# Minibinder substitutions at the surface of an XRE family regulator

The target was a DNA-binding XRE family transcriptional regulator from Actinomycetes, possibly a single domain of it: MTFGDRMREYRDHRGWSLGDLARATHYSRGHLSNVENGRKTPTEELVRACDRALRAKGELIGAFEARP

The starting design was an 84-residue minibinder: DEELEFIREVLRRLRREVPGNPRLYRRAYRLYLRVLRRRRAQAAGGASAEEEDELDDLEAQLAAALNRLDEYVERRRREEEEAA

Here is the predicted structure of the unmutated complex.
């Protein structure tokens, strides 16, 4: 399971569109979509912003740090 | 491209400086982000894939800076409430 899959999972659980996440984090919908589908490697800053916005309680940060 | 280089230089300076006026910095970053997005929309279809990737990275750096400022402002507000 990729980081992008985890991010989408938390976003879906919150009931948020990519537009909702974009508004909360200031990242563009396109950039976030590319991260979710694996086209772009997320930065630590993006991961922290998404974790906070989605109230993932550090789980997205942990998923990012567990990457090979 | 003089406008893009100016935005990059602003980002480098603001990373090094402690924001004495975080609301002003947040407004400036929002303005730069809006300018960059408008410019990318006007250039749509004319940029190479590599150019689009570079612009996307710059936009993400602006977003990262805004997130850091939001966190800073939120922490300072909480600290002020605790001191009162």
């Amino acid at each position: 399971m990729t980081f992008g899959d985890r991010m989408r999972e938390y976003r879906d659980h919150r009931g948020w569109s990519l537009g909702d996440l974009a508004r909360a984090t200031h990242y563009s919908r396109g950039h976030l979509s590319n991260v979710e589908n694996g086209r772009k490697t997320p930065t630590e800053e993006l991961v922290r912003a998404c974790d906070r916005a989605l109230r993932a309680k550090g789980e997205l940060i942990g998923a990012f740090e567990a990457r090979p | 491209d003089e406008e893009l280089e100016f935005i990059r230089e602003v980002l480098r300076r603001l990373r090094r400086e402690v924001p004495g006026n975080p609301r002003l910095y947040r407004r400036a970053y929002r303005l730069y982000l809006r300018v960059l997005r408008r410019r990318r929309a006007q250039a749509a279809g004319g940029a190479s894939a590599e150019e689009e990737d570079e612009l996307d990275d710059l936009e993400a750096q602006l977003a990262a800076a805004l997130n850091r400022l939001d966190e800073y402002v939120e922490r300072r507000r909480r600290e002020e409430e605790e001191a009162a």

The site comprised target loop residues His26, Tyr27, Ser28 and Lys40, with neighbouring helical residues including Thr25, His31, Glu45, Ala49 and Arg52. Binder helix 3 supplied most of the starting interface, running from a cluster of aspartates near target Lys40 to Asp70 at target His26. All structures and binding effects reported here were computed, and none was measured. Each mutant was made from, and compared with, the current lead, initially the starting design.

## Binder helix 3

Variant E59R/R68V was predicted to be a severely compromised binder. Binder Glu59 had only grazed target Ser28, and Arg68 had only grazed target Glu45. The mutant could not be placed reliably on the target, and those faint contacts did not explain the loss or implicate either substitution.

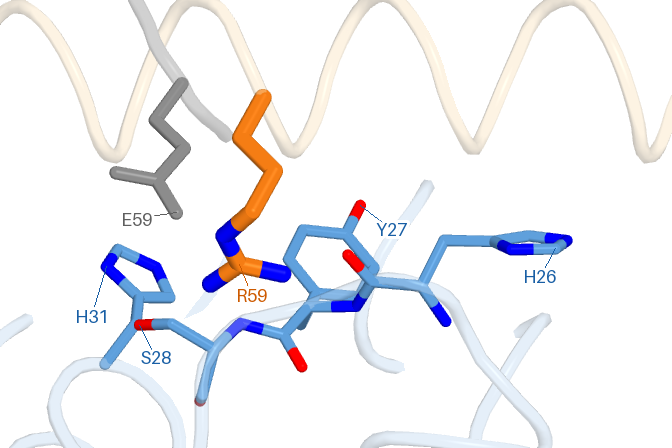
E59R near target His26, Tyr27, Ser28 and His31, laid onto the earlier pose, with the old side chain gray, the new one orange and target residues blue. These views use one predicted model apiece and draw its polar contacts as dashes; only those that persist from model to model count as bonds in the text.

R68H had essentially no effect on predicted binding. Histidine, like arginine, made only marginal contact with target Glu45. Binder Asp56 lost its hydrogen bond to target His31 and its salt bridge to Lys40, apparently at little cost. The lead kept Arg68.

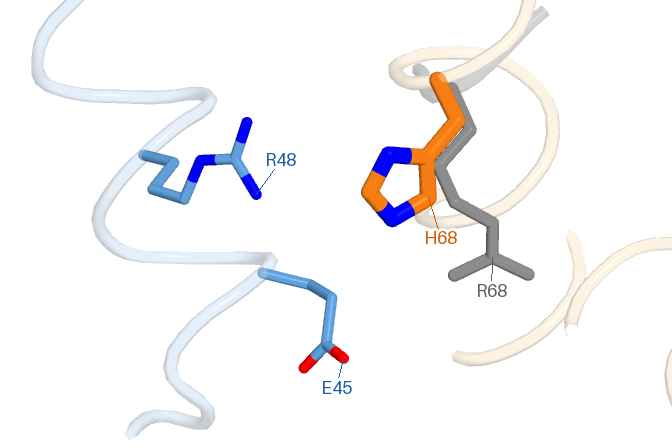
R68H beside target Glu45 and Arg48.

The effect of N67E on predicted binding was strongly negative. Binder Asn67 had hydrogen-bonded to the backbone of target Thr25 and packed against Thr25 and Ala49, whereas the mutant had no dependable pose. Glutamate is longer, charged and normally unable to donate a hydrogen bond, so it probably could not replace a compact amide here.

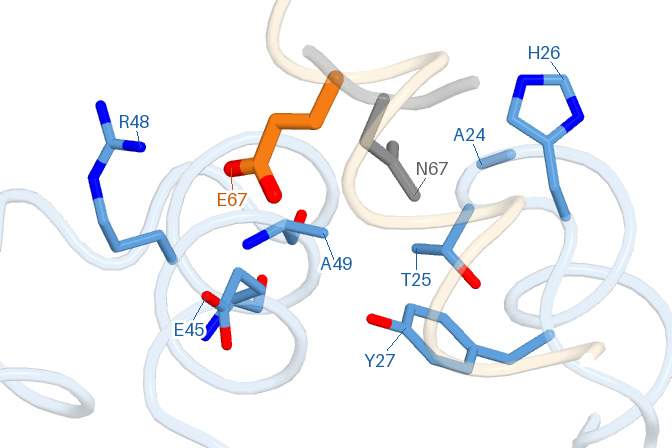
N67E laid onto the earlier pose, among target residues including Thr25, His26 and Ala49.

Once E71A was made, the modelled interaction was preserved at about the level of the current lead. Binder Glu71 and its replacement both barely reached target Arg52, suggesting that the carboxylate had contributed little. The substitution was not retained.

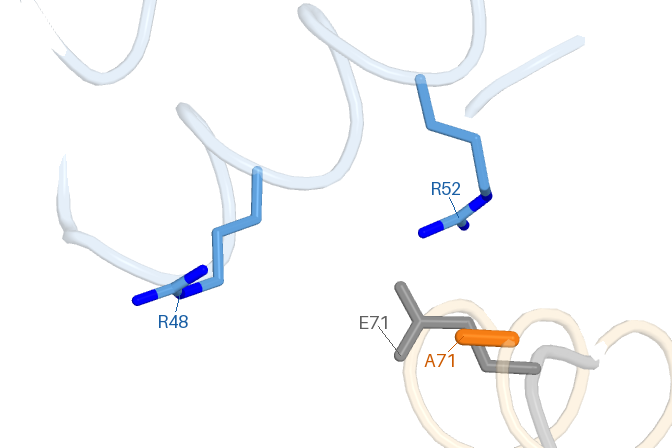
E71A near target Arg48 and Arg52.

## Contacts with the target loops

The combination R37K/D53Q/L66F was predicted to reduce affinity sharply. In the lead, Arg37 on helix 2 hydrogen-bonded to the backbone of target His26, Asp53 formed a salt bridge with target Lys40, and Leu66 lay against His26. Shortening the first, neutralizing the second or enlarging the third could each have done harm, but the mutant gave no reliable complex to distinguish among them.

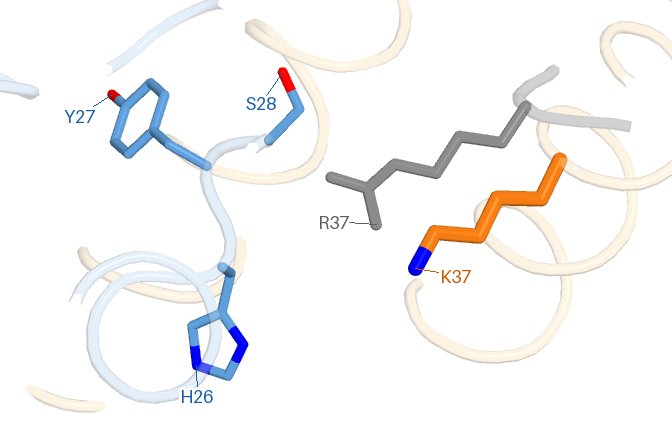
R37K beside target His26, Tyr27 and Ser28.

Variant E59N/N67V behaved in the calculations as a much poorer binder, and its placement on the target was uncertain. Binder Glu59 had been peripheral, but valine at position 67 could not reproduce the side-chain hydrogen bond to the target Thr25 backbone. The earlier N67E result made this the likelier cause, although the substitutions were not separated.

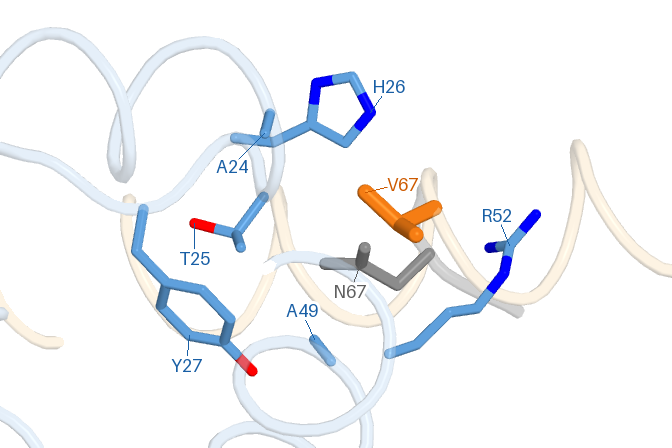
N67V laid onto the earlier pose, near target residues including Thr25, Ala49 and Arg52.

R30N/D57I/E74A greatly weakened predicted binding. Binder Arg30 had brushed target His26, Asp57 had paired with target Lys40, and Glu74 had no persistent contact. Isoleucine could not maintain the salt bridge, but with three substitutions and no credible pose, the cause remained open. The starting design was still the lead.

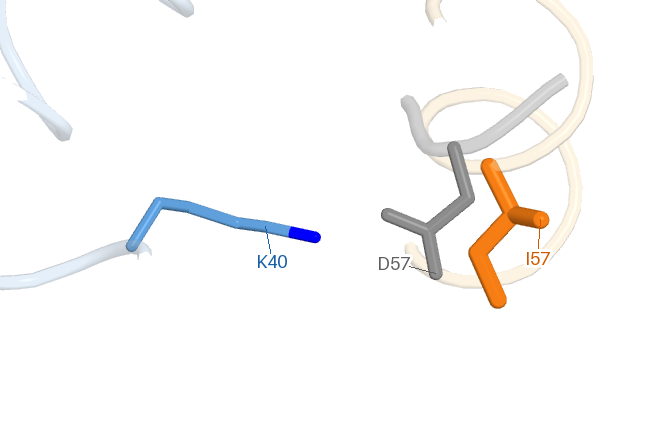
D57I laid onto the earlier pose, next to target Lys40.

## Binder helix 1 and outlying positions

The effect of F6H/I7N on predicted binding was strongly positive. Neither Phe6 nor Ile7, both on binder helix 1, had made lasting contact with the target. His6 now packed against target Arg23 and hydrogen-bonded to His26, while Asn7 just reached His26. Binder Glu3 gained contact with target Ser28 and a hydrogen bond to the Arg29 backbone, and binder Val10 settled against His26. Arg37 lost its hydrogen bond to the His26 backbone.

Replacing two hydrophobic residues with polar ones thus appeared to recruit helix 1 to the interface. Histidine offers both a flat ring and hydrogen-bonding nitrogens, which may have suited this polar surface, but its contribution was not isolated. This mutant became the current lead.

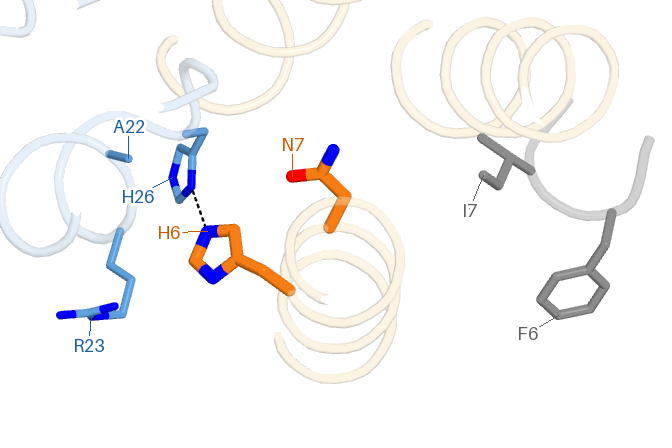
F6H and I7N near target Ala22, Arg23 and His26, with the old binder laid onto the new pose.

Once R39K/R77A was introduced, the modelled interaction was badly undermined and no trustworthy pose remained. Neither binder arginine, on helices 2 and 3 respectively, had contacted the target consistently. The contacts offered no explanation, although an effect on the binder's own fold was possible.

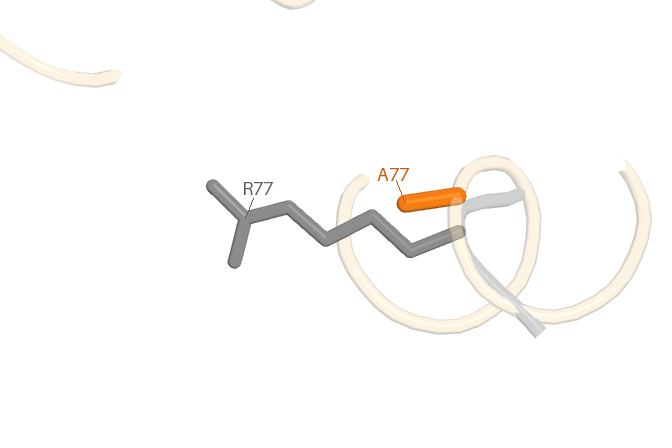
R77A laid onto the earlier pose, with no target residue close enough to draw.

L36A/E59Q/R76V was predicted to enhance affinity. None of these binder positions held a steady target contact before or after substitution, so the gain was presumably indirect and could not be assigned from this mutant alone. All three substitutions were carried into the new lead.

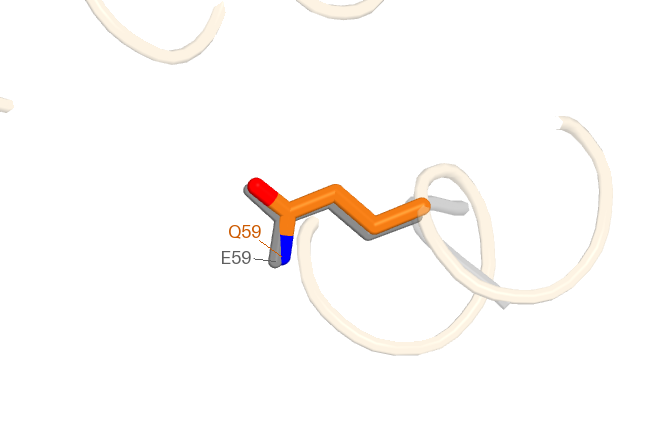
E59Q, with no target residue close enough to draw.

## Around target His26, Tyr27 and Arg52

Variant A41R/D70V was modelled as a compromised binder. Position 41 on binder helix 2 stayed clear of the target with either residue. Asp70 had hydrogen-bonded to target His26, which valine only skimmed. Loss of that acceptor was a plausible cause, though an effect of Arg41 could not be excluded.

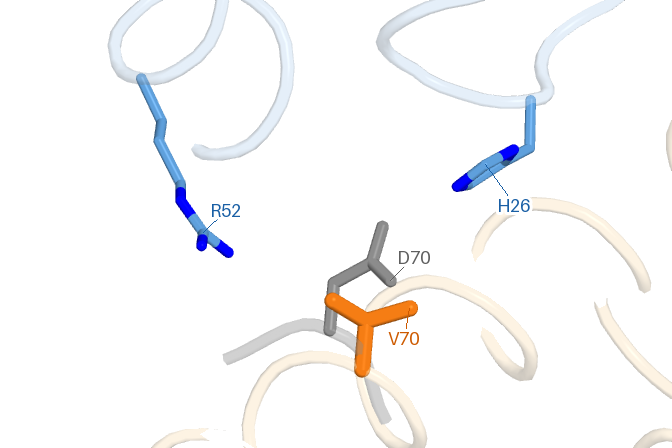
D70V beside target His26 and Arg52.

A60Q/D70V weakened predicted binding severely. Binder Gln60 kept the packing that alanine had made against target Tyr27 and added packing and a hydrogen bond to His31. Binder Asn67 also gained a hydrogen bond to target Arg52. Val70, however, again lacked the bond to His26, making only slight contact with His26 and Arg52. The added contacts did not compensate, and the larger residue at position 60 may itself have been a burden.

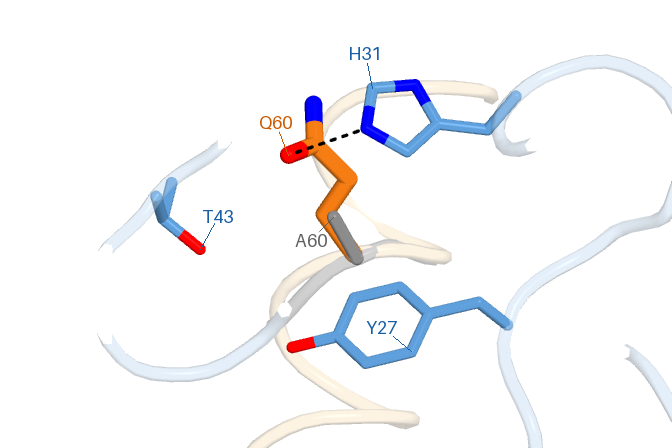
A60Q near target Tyr27, His31 and Thr43.

The effect of V18A on predicted binding was positive. This binder loop position had no regular target contact as either valine or alanine, but the distant binder Glu74 gained a salt bridge with target Arg52. The smaller side chain may have let the helices settle slightly differently. V18A was added to the lead.

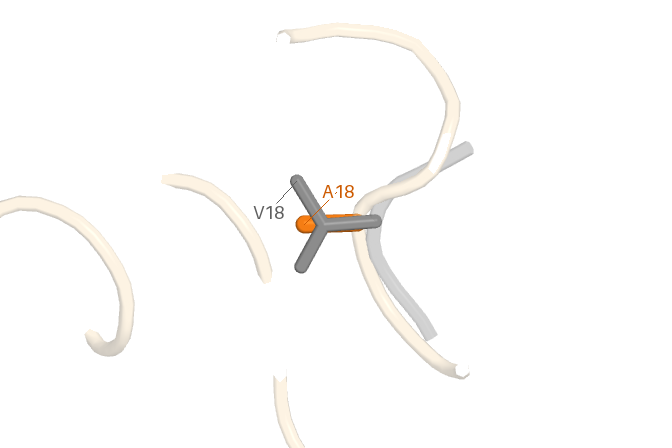
V18A, with no target residue close enough to draw.

Once A64L was made, the modelled interaction was undermined. Leucine packed against target Glu45 as alanine had, but binder Asn67 lost contact with target Ala49. The salt bridges then present from binder Arg68 to Glu45 and from Glu74 to Arg52 also disappeared, although binder Glu71 formed one with Arg52. The extra bulk probably shifted this stretch of helix 3.

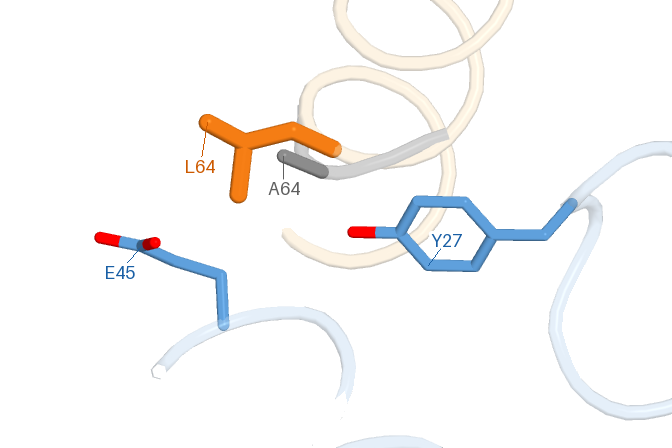
A64L beside target Tyr27 and Glu45.

## The target-facing side of helix 3

Q59E, which restored the starting residue, was predicted to reduce affinity. Both side chains made only glancing contact with target Ser28, and binder Ala60 gained packing against target His31, so the contacts did not account for the decline. The reversal did suggest that the neutral amide had contributed to the earlier gain from L36A/E59Q/R76V.

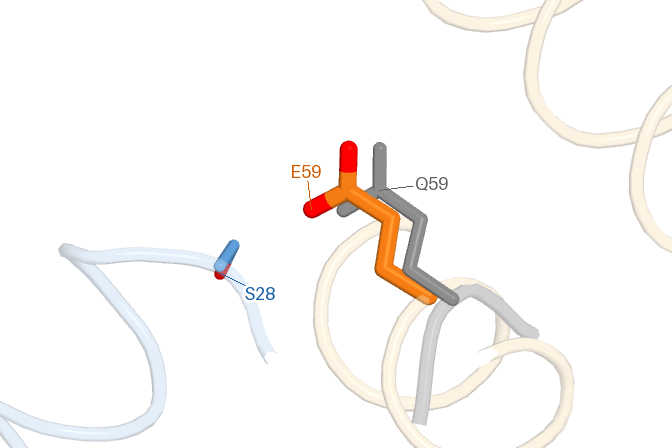
Q59E near target Ser28.

Variant A60H was computed to be a poorer binder. Histidine packed against target His31 as well as Tyr27, but binder Asp56, one turn away, lost its hydrogen bond and packing with His31 and its salt bridge to Lys40. Some of these losses had been tolerated with R68H, so they were probably not the whole explanation. Together with A60Q/D70V, the result suggested limited room at position 60.

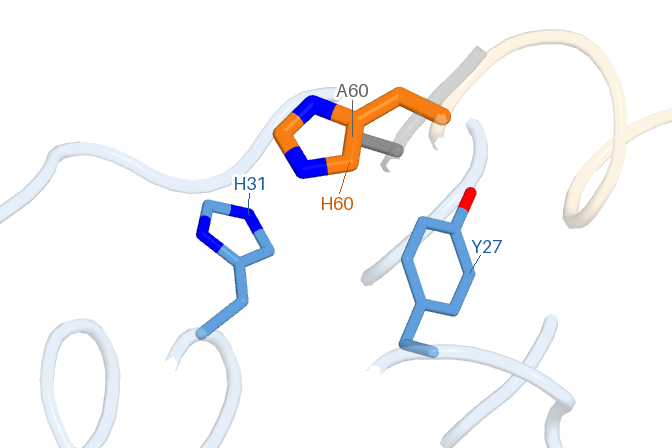
A60H beside target Tyr27 and His31.

N67S markedly weakened predicted binding. Serine lost the hydrogen bond to the target Thr25 backbone and the packing against Ala49, and only grazed Thr25, His26 and Arg52. Binder Gln59 gained a hydrogen bond to the His26 backbone, but the His6–His26, Asp56–His31 and Glu74–Arg52 binder–target bonds were lost. Serine was apparently too short. With the glutamate and valine mutants, this pointed to a need for both the reach and the amide of asparagine.

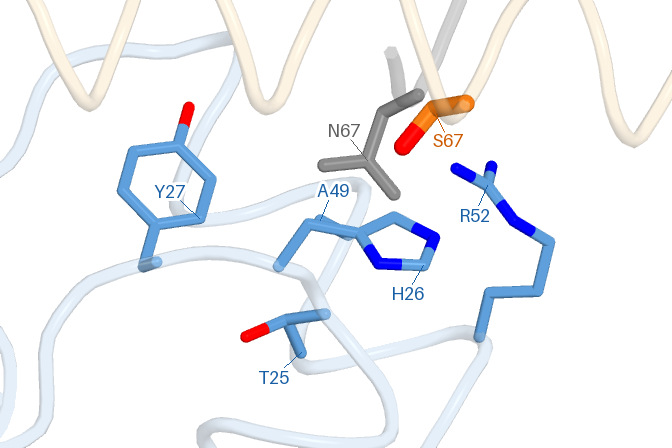
N67S among target Thr25, His26, Tyr27, Ala49 and Arg52.

The effect of D70E on predicted binding was neutral. Binder Glu70 kept the hydrogen bond to target His26, packed against it and added a salt bridge with Arg52, while binder Asn67 lost its packing on target Ala49. Unlike valine, either acidic residue could engage His26, but the extra length brought no net benefit. The lead kept Asp70.

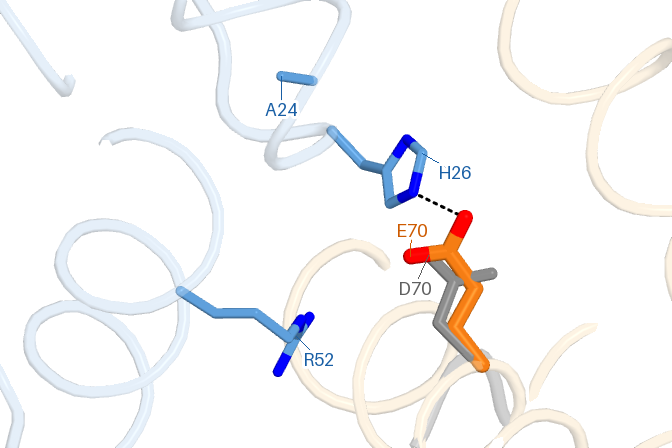
D70E near target Ala24, His26 and Arg52.

## The final design

The best design carried F6H, I7N, V18A, L36A, E59Q and R76V. It had a confidently modelled interface and was predicted to bind far better than the starting design.

Its sequence was: DEELEHNREVLRRLRREAPGNPRLYRRAYRLYLRVARRRRAQAAGGASAEEEDELDDLQAQLAAALNRLDEYVERVRREEEEAA

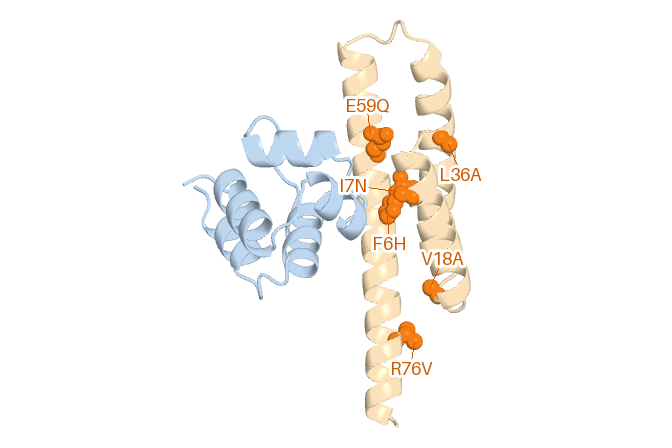
The final complex, with the target pale blue, the binder pale orange and the side chains that differ from the start shown as orange spheres.

## What the predictions favored at this site

The predictions favored a binder that surrounded target His26 from two helices. Helix 3 provided small or aliphatic packing through Ala63 and Leu66 and a hydrogen bond through position 70, where aspartate and glutamate served about equally. Helix 1 added Val10 and His6, the latter also packing on target Arg23 and hydrogen-bonding to its backbone, while Glu3 engaged target Ser28 and the Arg29 backbone.

Binder position 67 favored asparagine, bonded to the target Thr25 backbone, and every mutant that replaced it was predicted to bind far worse. Alanine was preferred at position 60, against target Tyr27, and at position 64, against Glu45. Complementary charges flanked this centre, with binder Asp56 at target Lys40 and His31, Arg68 at Glu45, and Glu74 at Arg52, although position 68 had tolerated histidine in the starting design. At the margin, glutamine was favored over glutamate at position 59.

The predictions argued against adding bulk at positions 60 and 64, replacing Asn67 or, less conclusively, removing the carboxylate at position 70. Additional contacts did not by themselves improve predicted binding, and positions away from the target could not be assumed inert, since substitutions there produced both gains and a severe loss.